# Side-chain changes in a minibinder against a Brucella death-on-curing toxin

Target, a type II toxin-antitoxin system death-on-curing family toxin from Brucella pituitosa: MLLNAIHGLWLNLQNSFNWLASRDVCEINQHVVKTSGEPYSLLDIGKLEGALSRPYSEWAYNSEENVVVLGVEYMVSIAGAHAFMQGNKRTGFIAGRTFMQFHGYDFHVPDTEETAKIFTGVIAHKLDFAAFYTHLEQHIVQIDE

Starting minibinder, 63 residues: MKKKLNITPEELFKKLGFIFDNYDIKSDEDMNKAAKQFPKEQQEALKMAYQYVKFANKYLGKD

Computed backbone of the complex, before any changes:
Amino acid sequence: MLLNAIHGLWLNLQNSFNWLASRDVCEINQHVVKTSGEPYSLLDIGKLEGALSRPYSEWAYNSEENVVVLGVEYMVSIAGAHAFMQGNKRTGFIAGRTFMQFHGYDFHVPDTEETAKIFTGVIAHKLDFAAFYTHLEQHIVQIDE
Amino acid sequence: MKKKLNITPEELFKKLGFIFDNYDIKSDEDMNKAAKQFPKEQQEALKMAYQYVKFANKYLGKD
Repeated sequence: MLLNAIHGLWLNLQNSFNWLASRDVCEINQHVVKTSGEPYSLLDIGKLEGALSRPYSEWAYNSEENVVVLGVEYMVSIAGAHAFMQGNKRTGFIAGRTFMQFHGYDFHVPDTEETAKIFTGVIAHKLDFAAFYTHLEQHIVQIDE
Repeated sequence: MKKKLNITPEELFKKLGFIFDNYDIKSDEDMNKAAKQFPKEQQEALKMAYQYVKFANKYLGKD
């Protein structure tokens, strides 16, 4: 019992990520809507907090350690939570990409509608989450050596 | 151990906001010039963040 608790704490300290805070995501939304001339409004902090907990829960309880998967989890959960008045999809996409970049992965942004259609299809439950992950994996560039 | 940028998400987006508030950014070149005021290791992160903002506004803003 005590040894299991110590192992759990040790694993969390060794394998934890820099999780996005609600303040970080709000900052992203503020900039996104500013660049498009839309008003900023956070409608429901509880929905935002719920969305941010999903990648953490996948790591903590389902042993998910794939940075790209966790980043896509942020993208989909934030976009689908509708916590903001405007820019939920844009905010989710940027937030998940930021998480990946801070953990050593990024991708070249394709100047095509294909990426956007796959992303919105996953949010709308018309495509499998794996389809978006597979698409992004084809474009992933590991940033470090 | 996974590699991290030497800038927080909050700092990155505050610097983007500063650039947009003080410069008329209409192109990659405008962004590249504005980003030069910051440490070189942060310039690529800022330029890439701009690409994601452009993608998001172009393809995700309406639908």

The target site was largely helical. It combined nonpolar residues (I28, F93, I94, F102, A116, F119) with polar and charged ones (D24, E27, H31, T35, R90, R97, Q101), along with strand residue D106 and a loop bearing D111.

All structures and outcomes here were computed, and none was measured experimentally. Changes refer to binder residues, and each mutant was compared with the best design so far, termed the parent sequence.

## 1. A45T and D63E

The starting binder had no reliable pose, so neither A45 in helix 3 nor the terminal D63 had assignable contacts. With both changed, it ranked about the same, and the starting sequence was kept. T45 formed a backbone hydrogen bond with target Q101, and E63 bonded to the backbone of target G87, N88 and K89, without evident benefit.

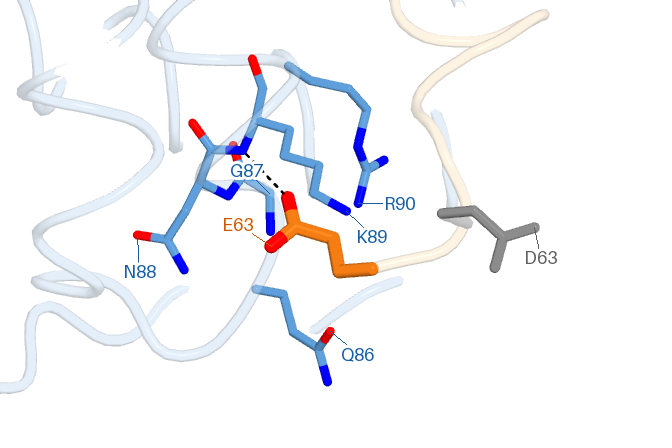
D63E near target G87, N88 and K89, with the old side chain overlaid in gray, the new one in orange and target residues in blue. In every panel, a dashed line is a polar contact in that particular model; the discussion ignores those that don't recur across predictions.

## 2. K2Q, F13L and A56K

These changes fell in the N-terminal loop, helix 1 and helix 3 of the still unplaced binder. The mutant ranked lower. It also lacked a dependable pose, so contacts could not explain the decline.

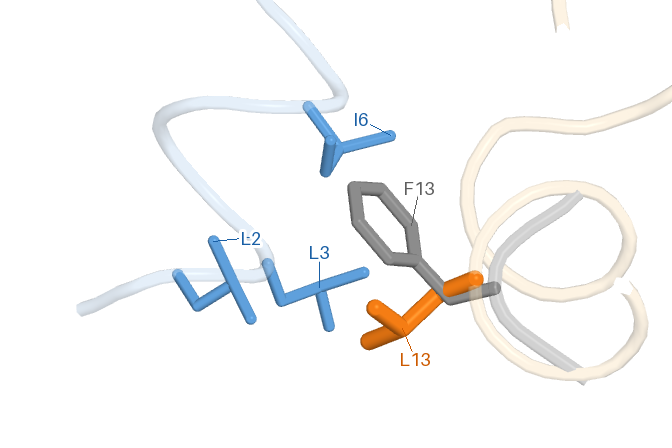
F13L, with the old binder overlaid on the new pose, beside target L2, L3 and I6.

## 3. K14P and Y52W

Proline replaced K14 in helix 1 and tryptophan replaced Y52 in helix 3, neither of which had defined partners. Computed binding went up, and this mutant became the parent sequence. W52 lay against target I94, R97, T98 and Q101, whereas P14 only grazed target E27. The larger ring plausibly anchored the binder, although the changes were not tested separately.

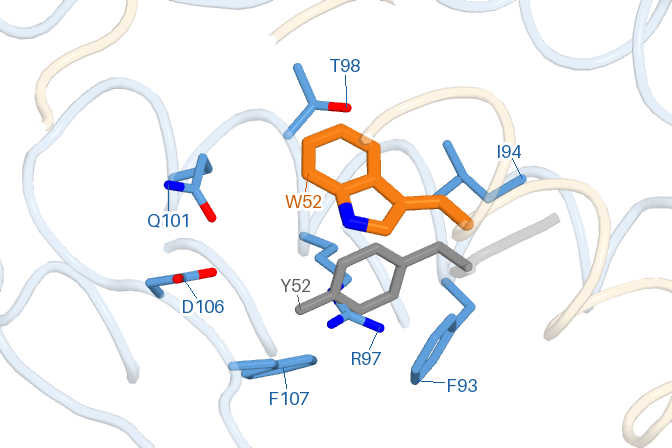
Y52W among target I94, R97, T98, Q101 and D106.

## 4. L5K, F20Y and D21N

Binder L5 had rested on target Q101 and F102, F20 had contacted target H31 and T35, and D21 had formed a salt bridge with target K34. Replacing all three gave a far lower rank. No reliable pose remained, perhaps because a nonpolar contact and a charge pair were disturbed together.

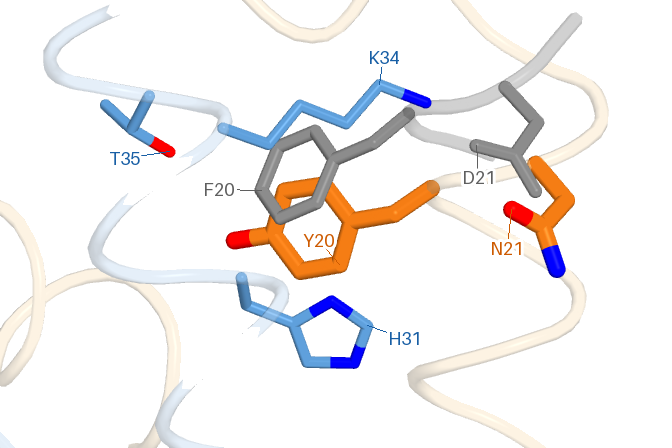
F20Y and D21N beside target H31, K34 and T35.

## 5. K4L, L16R and L60F

Binder K4 had skimmed target F102, I143 and E145, L16 had met target H31, and L60 had sat against target R90, F93, A116 and F119. The mutant ranked higher, and all three changes were carried forward.

In a shifted pose, F60 kept the leucine's partners and added target T120 and a backbone hydrogen bond with R90. L4 contacted target I143, while R16 had no lasting partner. Better filling of the nonpolar patch by phenylalanine was one possible cause.

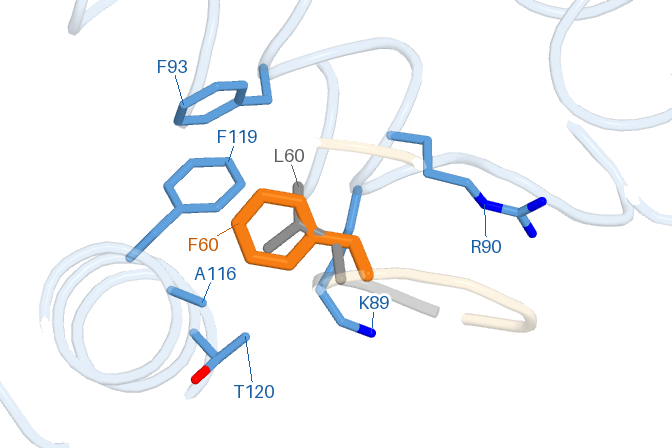
L60F with target R90, F93, A116, F119 and T120.

## 6. L4K, R16L and F20H

In the parent sequence, L4 touched target I143, R16 had no stable contact and F20 just reached target H31. Computed binding went down sharply. The binder moved, placing K4 on target G104 and H20 by target Q30 and K34, while L16 found no partner. Binder I7, L12 and F18 each lost a contact, so the altered seating may have been responsible.

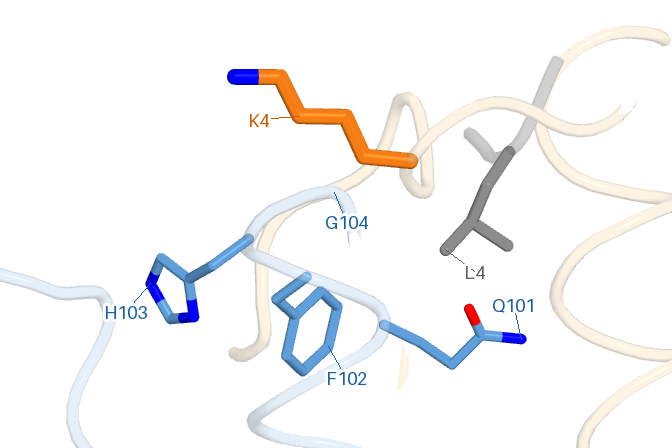
L4K, with the old binder overlaid on the new pose, near target Q101, F102, H103 and G104.

## 7. P14K, R16L and F20H

The same changes at positions 16 and 20 were now paired with lysine in place of P14, which had no steady contact. This combination ranked far higher and became the parent sequence.

The pose shifted, with K14 against target E27 and both L16 and H20 against target H31. Mutants 6 and 7 differed only at positions 4 and 14, so the shared changes alone could not explain the gain. Removing proline, which interrupts helical hydrogen bonding, probably helped helix 1 settle, although retaining L4 may also have mattered.

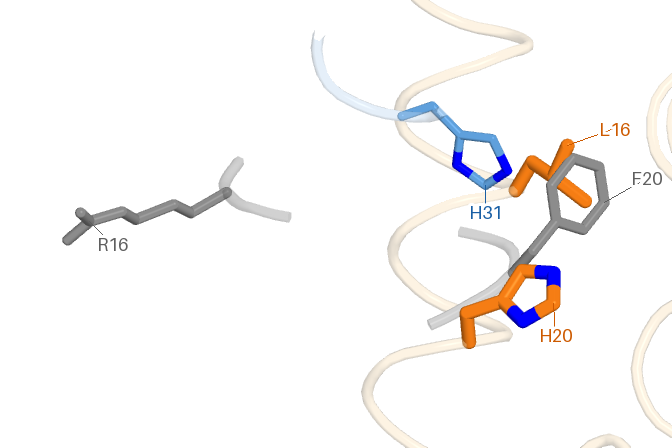
R16L and F20H, with the old binder overlaid on the new pose, beside target H31.

## 8. K14E and V53A

Binder K14 had leaned on target E27, and V53 on target H31 and I94. The double mutant ranked far lower. A53 contacted target H31 and T35 but no longer I94, and E14 scarcely reached target E27. Repulsion between the glutamates, lost nonpolar packing or both could account for this.

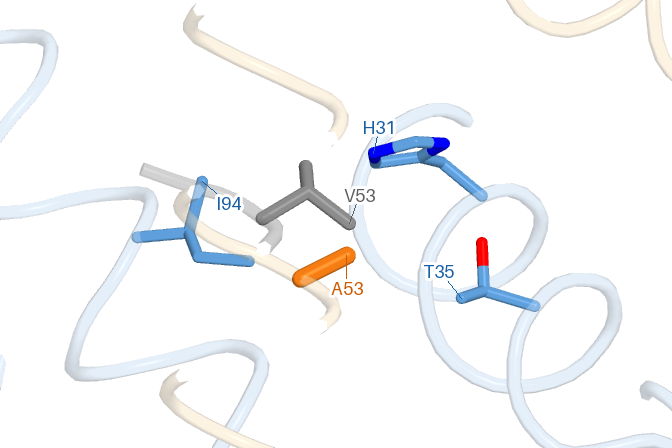
V53A with target H31, T35 and I94.

## 9. L5D, F13P and Y59E

L5 had touched target F102, F13 had nestled among target E27, I28, H31 and I94, and Y59 had hydrogen-bonded to target D111 and T112. A large drop in computed binding followed, and the binder could no longer be placed reliably. Likely liabilities included a helical proline replacing a well-packed ring and a new acid near target D111 and E113.

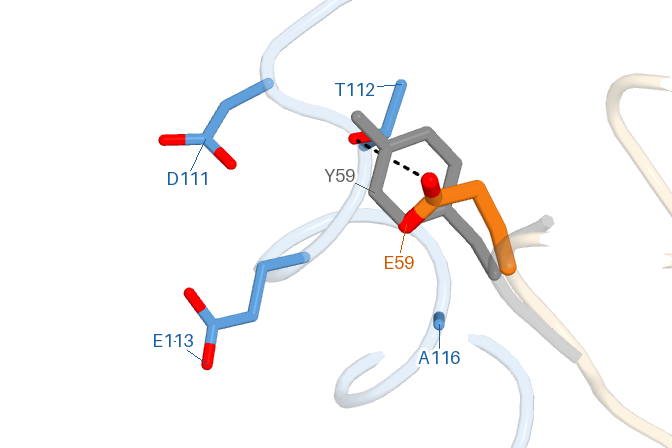
Y59E beside target D111, T112, E113 and A116.

## 10. M1Y and Y59Q

Y59, bonded to the target's D111 loop, became glutamine, while M1, which brushed target D144, became tyrosine. The rank was essentially unchanged, and the parent sequence stayed. Q59 lay on target E113 and A116 without the former hydrogen bonds, and Y1 grazed target G104. Those bonds therefore appeared dispensable.

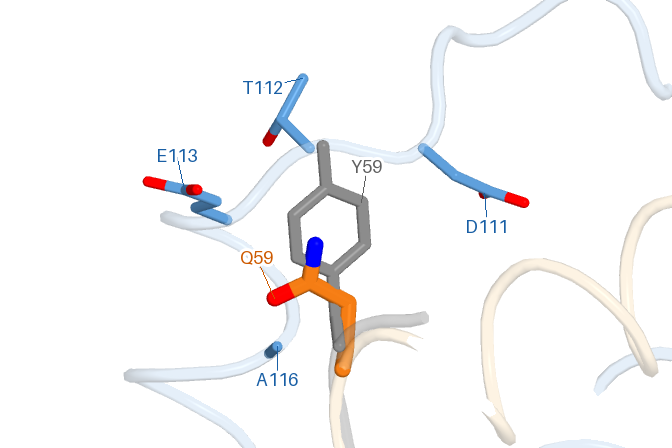
Y59Q beside target D111, T112, E113 and A116.

## 11. L12G, F13L and F55Y

Binder L12 had contacted target F102, F13 had spanned target E27, I28, H31 and I94, and F55 had covered target F93, V109 and T115. This mutant ranked much lower. G12 made no stable contact, and L13 retained only target I28. Y55 kept its partners and added hydrogen bonds to the backbone of target T112 and A116, suggesting that the cost arose mainly in helix 1.

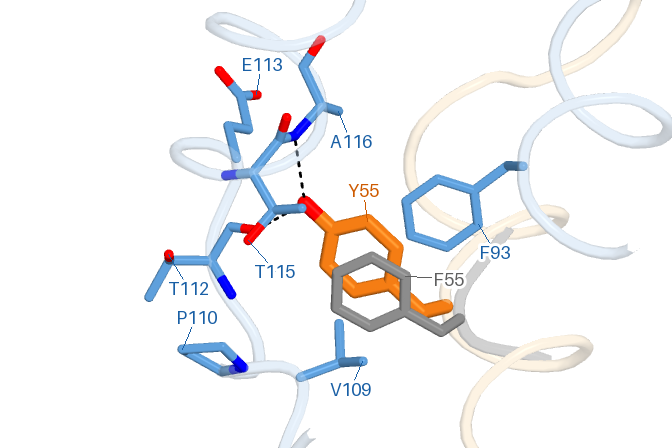
F55Y among target F93, V109, T112, T115 and A116.

## 12. E10K, F55Q and A56M

E10 had formed a salt bridge with target R23, close to the acidic D24 and E27. F55 had rested on target F93, V109 and T115, and A56 on target R90 and I94. Computed binding fell steeply, leaving no trustworthy pose. Charge reversal, loss of a ring and crowding at position 56 were all plausible causes.

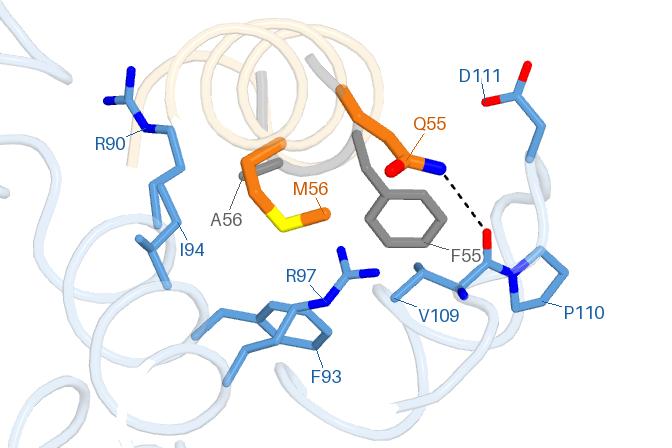
F55Q and A56M with target R90, F93, I94 and V109.

## 13. L4V, F13E and K14E

L4 had no persistent partner in the parent sequence, F13 lay in the target's I28 and I94 patch, and K14 touched target E27. The resulting design ranked far lower and had no dependable pose. The new glutamates probably suited this partly nonpolar, partly acidic surface poorly.

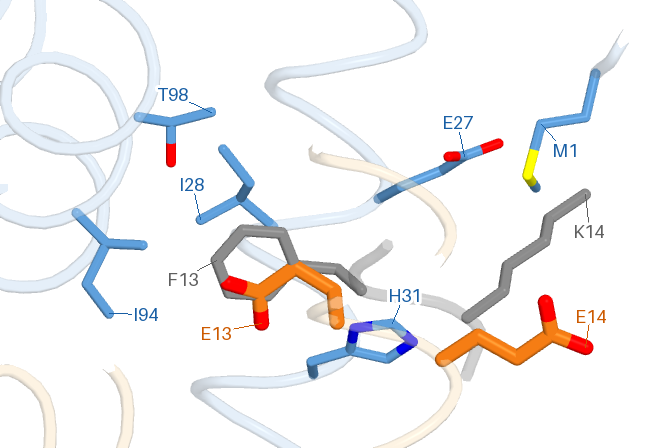
F13E and K14E near target E27, I28, H31 and I94.

## 14. T8W and F60D

Binder T8 had lightly touched target D24 and F102, whereas F60 had fitted against target R90, F93, A116 and F119. Computed binding went down by a wide margin. W8 spread over target N18, L20, F102 and H103 and hydrogen-bonded to D24. D60 formed a salt bridge with target R90 but left the nonpolar patch, a loss the new contacts apparently could not offset.

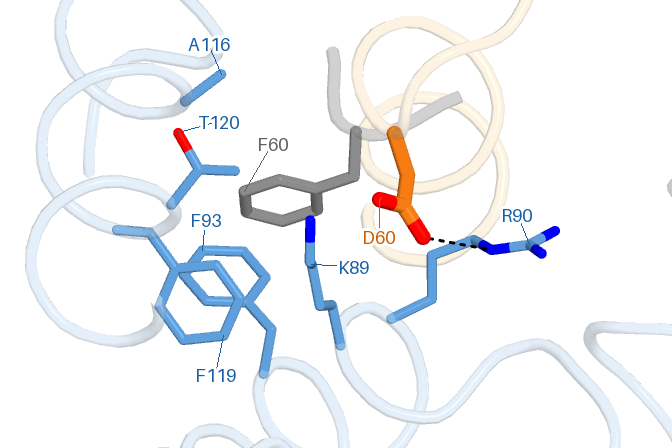
F60D with target K89, R90, F93, A116 and F119.

## 15. I7F, N57S and F60Q

I7 had grazed target F102, N57 had hydrogen-bonded to target T35 and R90, and F60 had occupied the patch around target F93. The mutant ranked far below the parent sequence. F7 remained peripheral, S57 lost the hydrogen bonds and Q60 kept only target R90. This again suggested a need for nonpolar bulk at position 60, though N57S may have contributed.

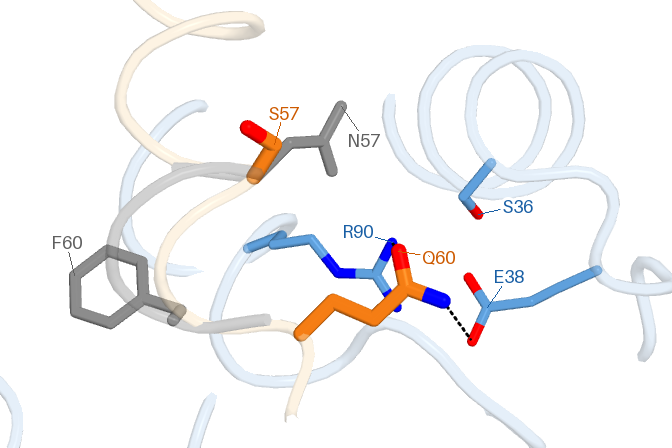
F60Q and N57S, with the old binder overlaid on the new pose, near target S36, E38 and R90.

## 16. M48I and K62N

Binder M48 had contacted target D106 and I143, and K62 had lain along target S36 and E38. Computed binding held roughly steady, and neither change was retained. I48 met target Q101 and D106, while N62 only brushed target E38 and R90. Both positions seemed to have some latitude.

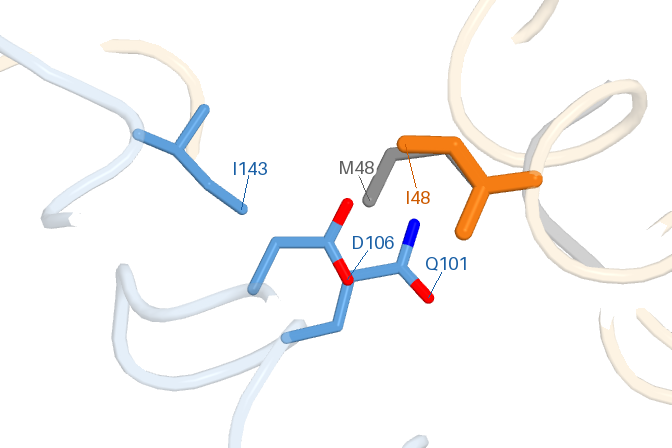
M48I beside target Q101, D106 and I143.

## 17. W52F, V53I and F60R

W52 had covered target I94, R97, T98 and Q101 and hydrogen-bonded to D106. V53 had touched target H31 and I94, and F60 the target's F93 patch. The rank was far lower, with no reliable pose. Phenylalanine lacks tryptophan's ring NH, isoleucine adds bulk, and R60 would bring positive charge near target R90, so any of the three could have contributed.

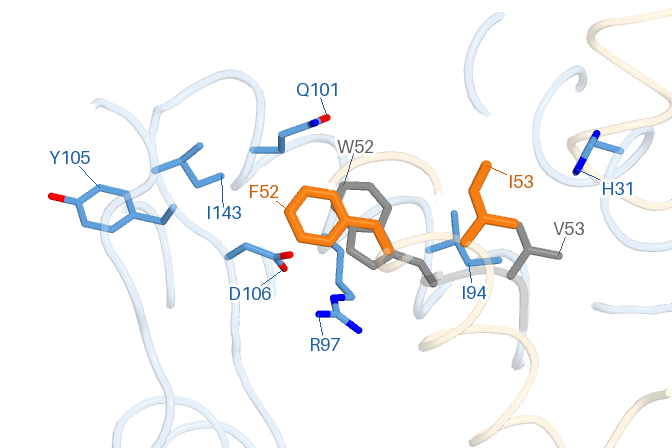
W52F and V53I, overlaid on the earlier pose, with target H31, I94, R97, Q101 and D106.

## 18. M1L, A45V and K58I

M1 and A45 had made glancing contacts with target D144 and Q101, respectively, and K58 had formed a salt bridge with target D111. The mutant ranked about level with the parent sequence, which was kept. V45 skimmed target Q101 and F102, and neither L1 nor I58 held a contact. The salt bridge seemingly contributed little.

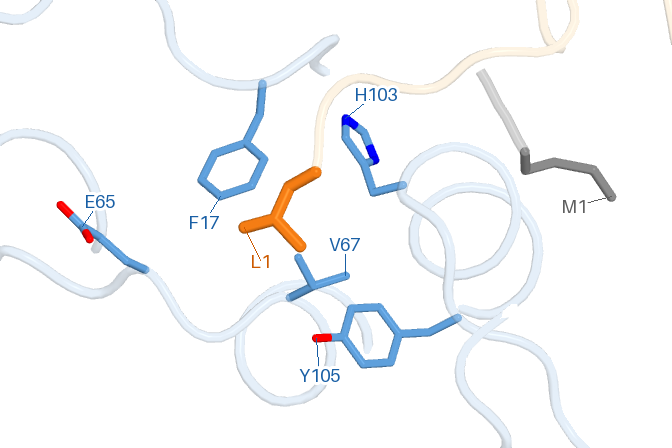
M1L, with the old binder overlaid on the new pose, and target F17, E65, V67, H103 and Y105.

## 19. P9Y and K58Y

Binder P9 had sat against target L20, D24, T98 and F102, and K58 had paired with target D111. With tyrosine at both positions, computed binding hardly moved, and the changes were not adopted. Y9 added target F99 and a hydrogen bond to the backbone of target N18, while Y58 had no lasting partner. Losses elsewhere, including binder F13's contact with target H31, may have cancelled any gain.

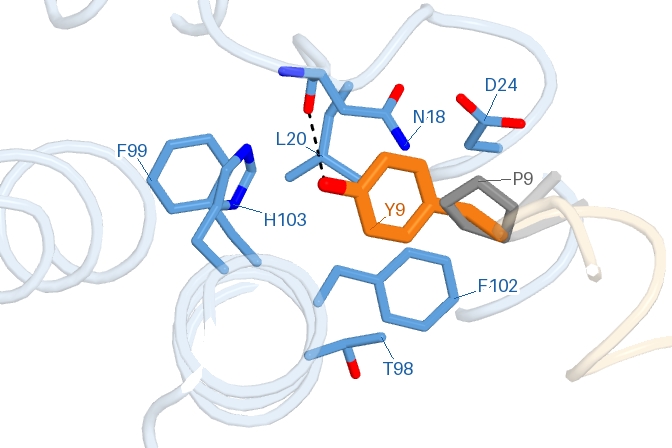
P9Y among target N18, L20, D24, T98, F99 and F102.

## The resulting design and the target's preferences

Mutant 7 was the best design and ranked far higher than the start, with a confidently predicted interface. Its net changes were K4L, F20H, Y52W and L60F, since positions 14 and 16 had reverted.

Final sequence: MKKLLNITPEELFKKLGFIHDNYDIKSDEDMNKAAKQFPKEQQEALKMAYQWVKFANKYFGKD

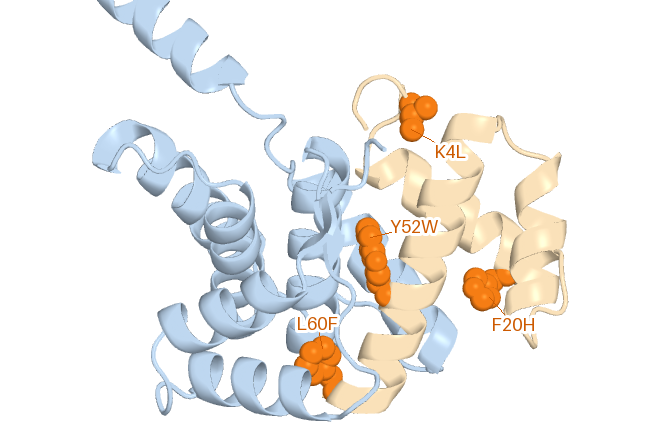
The final complex, with the target in pale blue, the binder in pale orange and side chains differing from the start as orange spheres.

The predictions favored an interface carried by binder helices 1 and 3. On helix 3, they favored tryptophan at position 52, lying across target I94 and R97 and bonding to D106, and phenylalanine at position 60, against target F93, A116 and F119. Between them, binder V53, F55 and the small A56 supplied packing, and N57 bonded to target T35 and R90. On helix 1, they favored an aromatic F13 against target I28 and I94, lysine at position 14 beside target E27, and L16 and H20 at target H31. These assignments remained inferences, because every mutant carried several changes.

The predictions argued against polar or charged residues at position 60, smaller or acidic replacements for F13, glutamate or proline at position 14, and charge at position 5. They tolerated the changes tried at binder positions 1, 9, 45, 48, 58 and 62, as well as glutamine at 59. Extra hydrogen bonds or salt bridges did not rescue computed binding when central nonpolar packing was lost.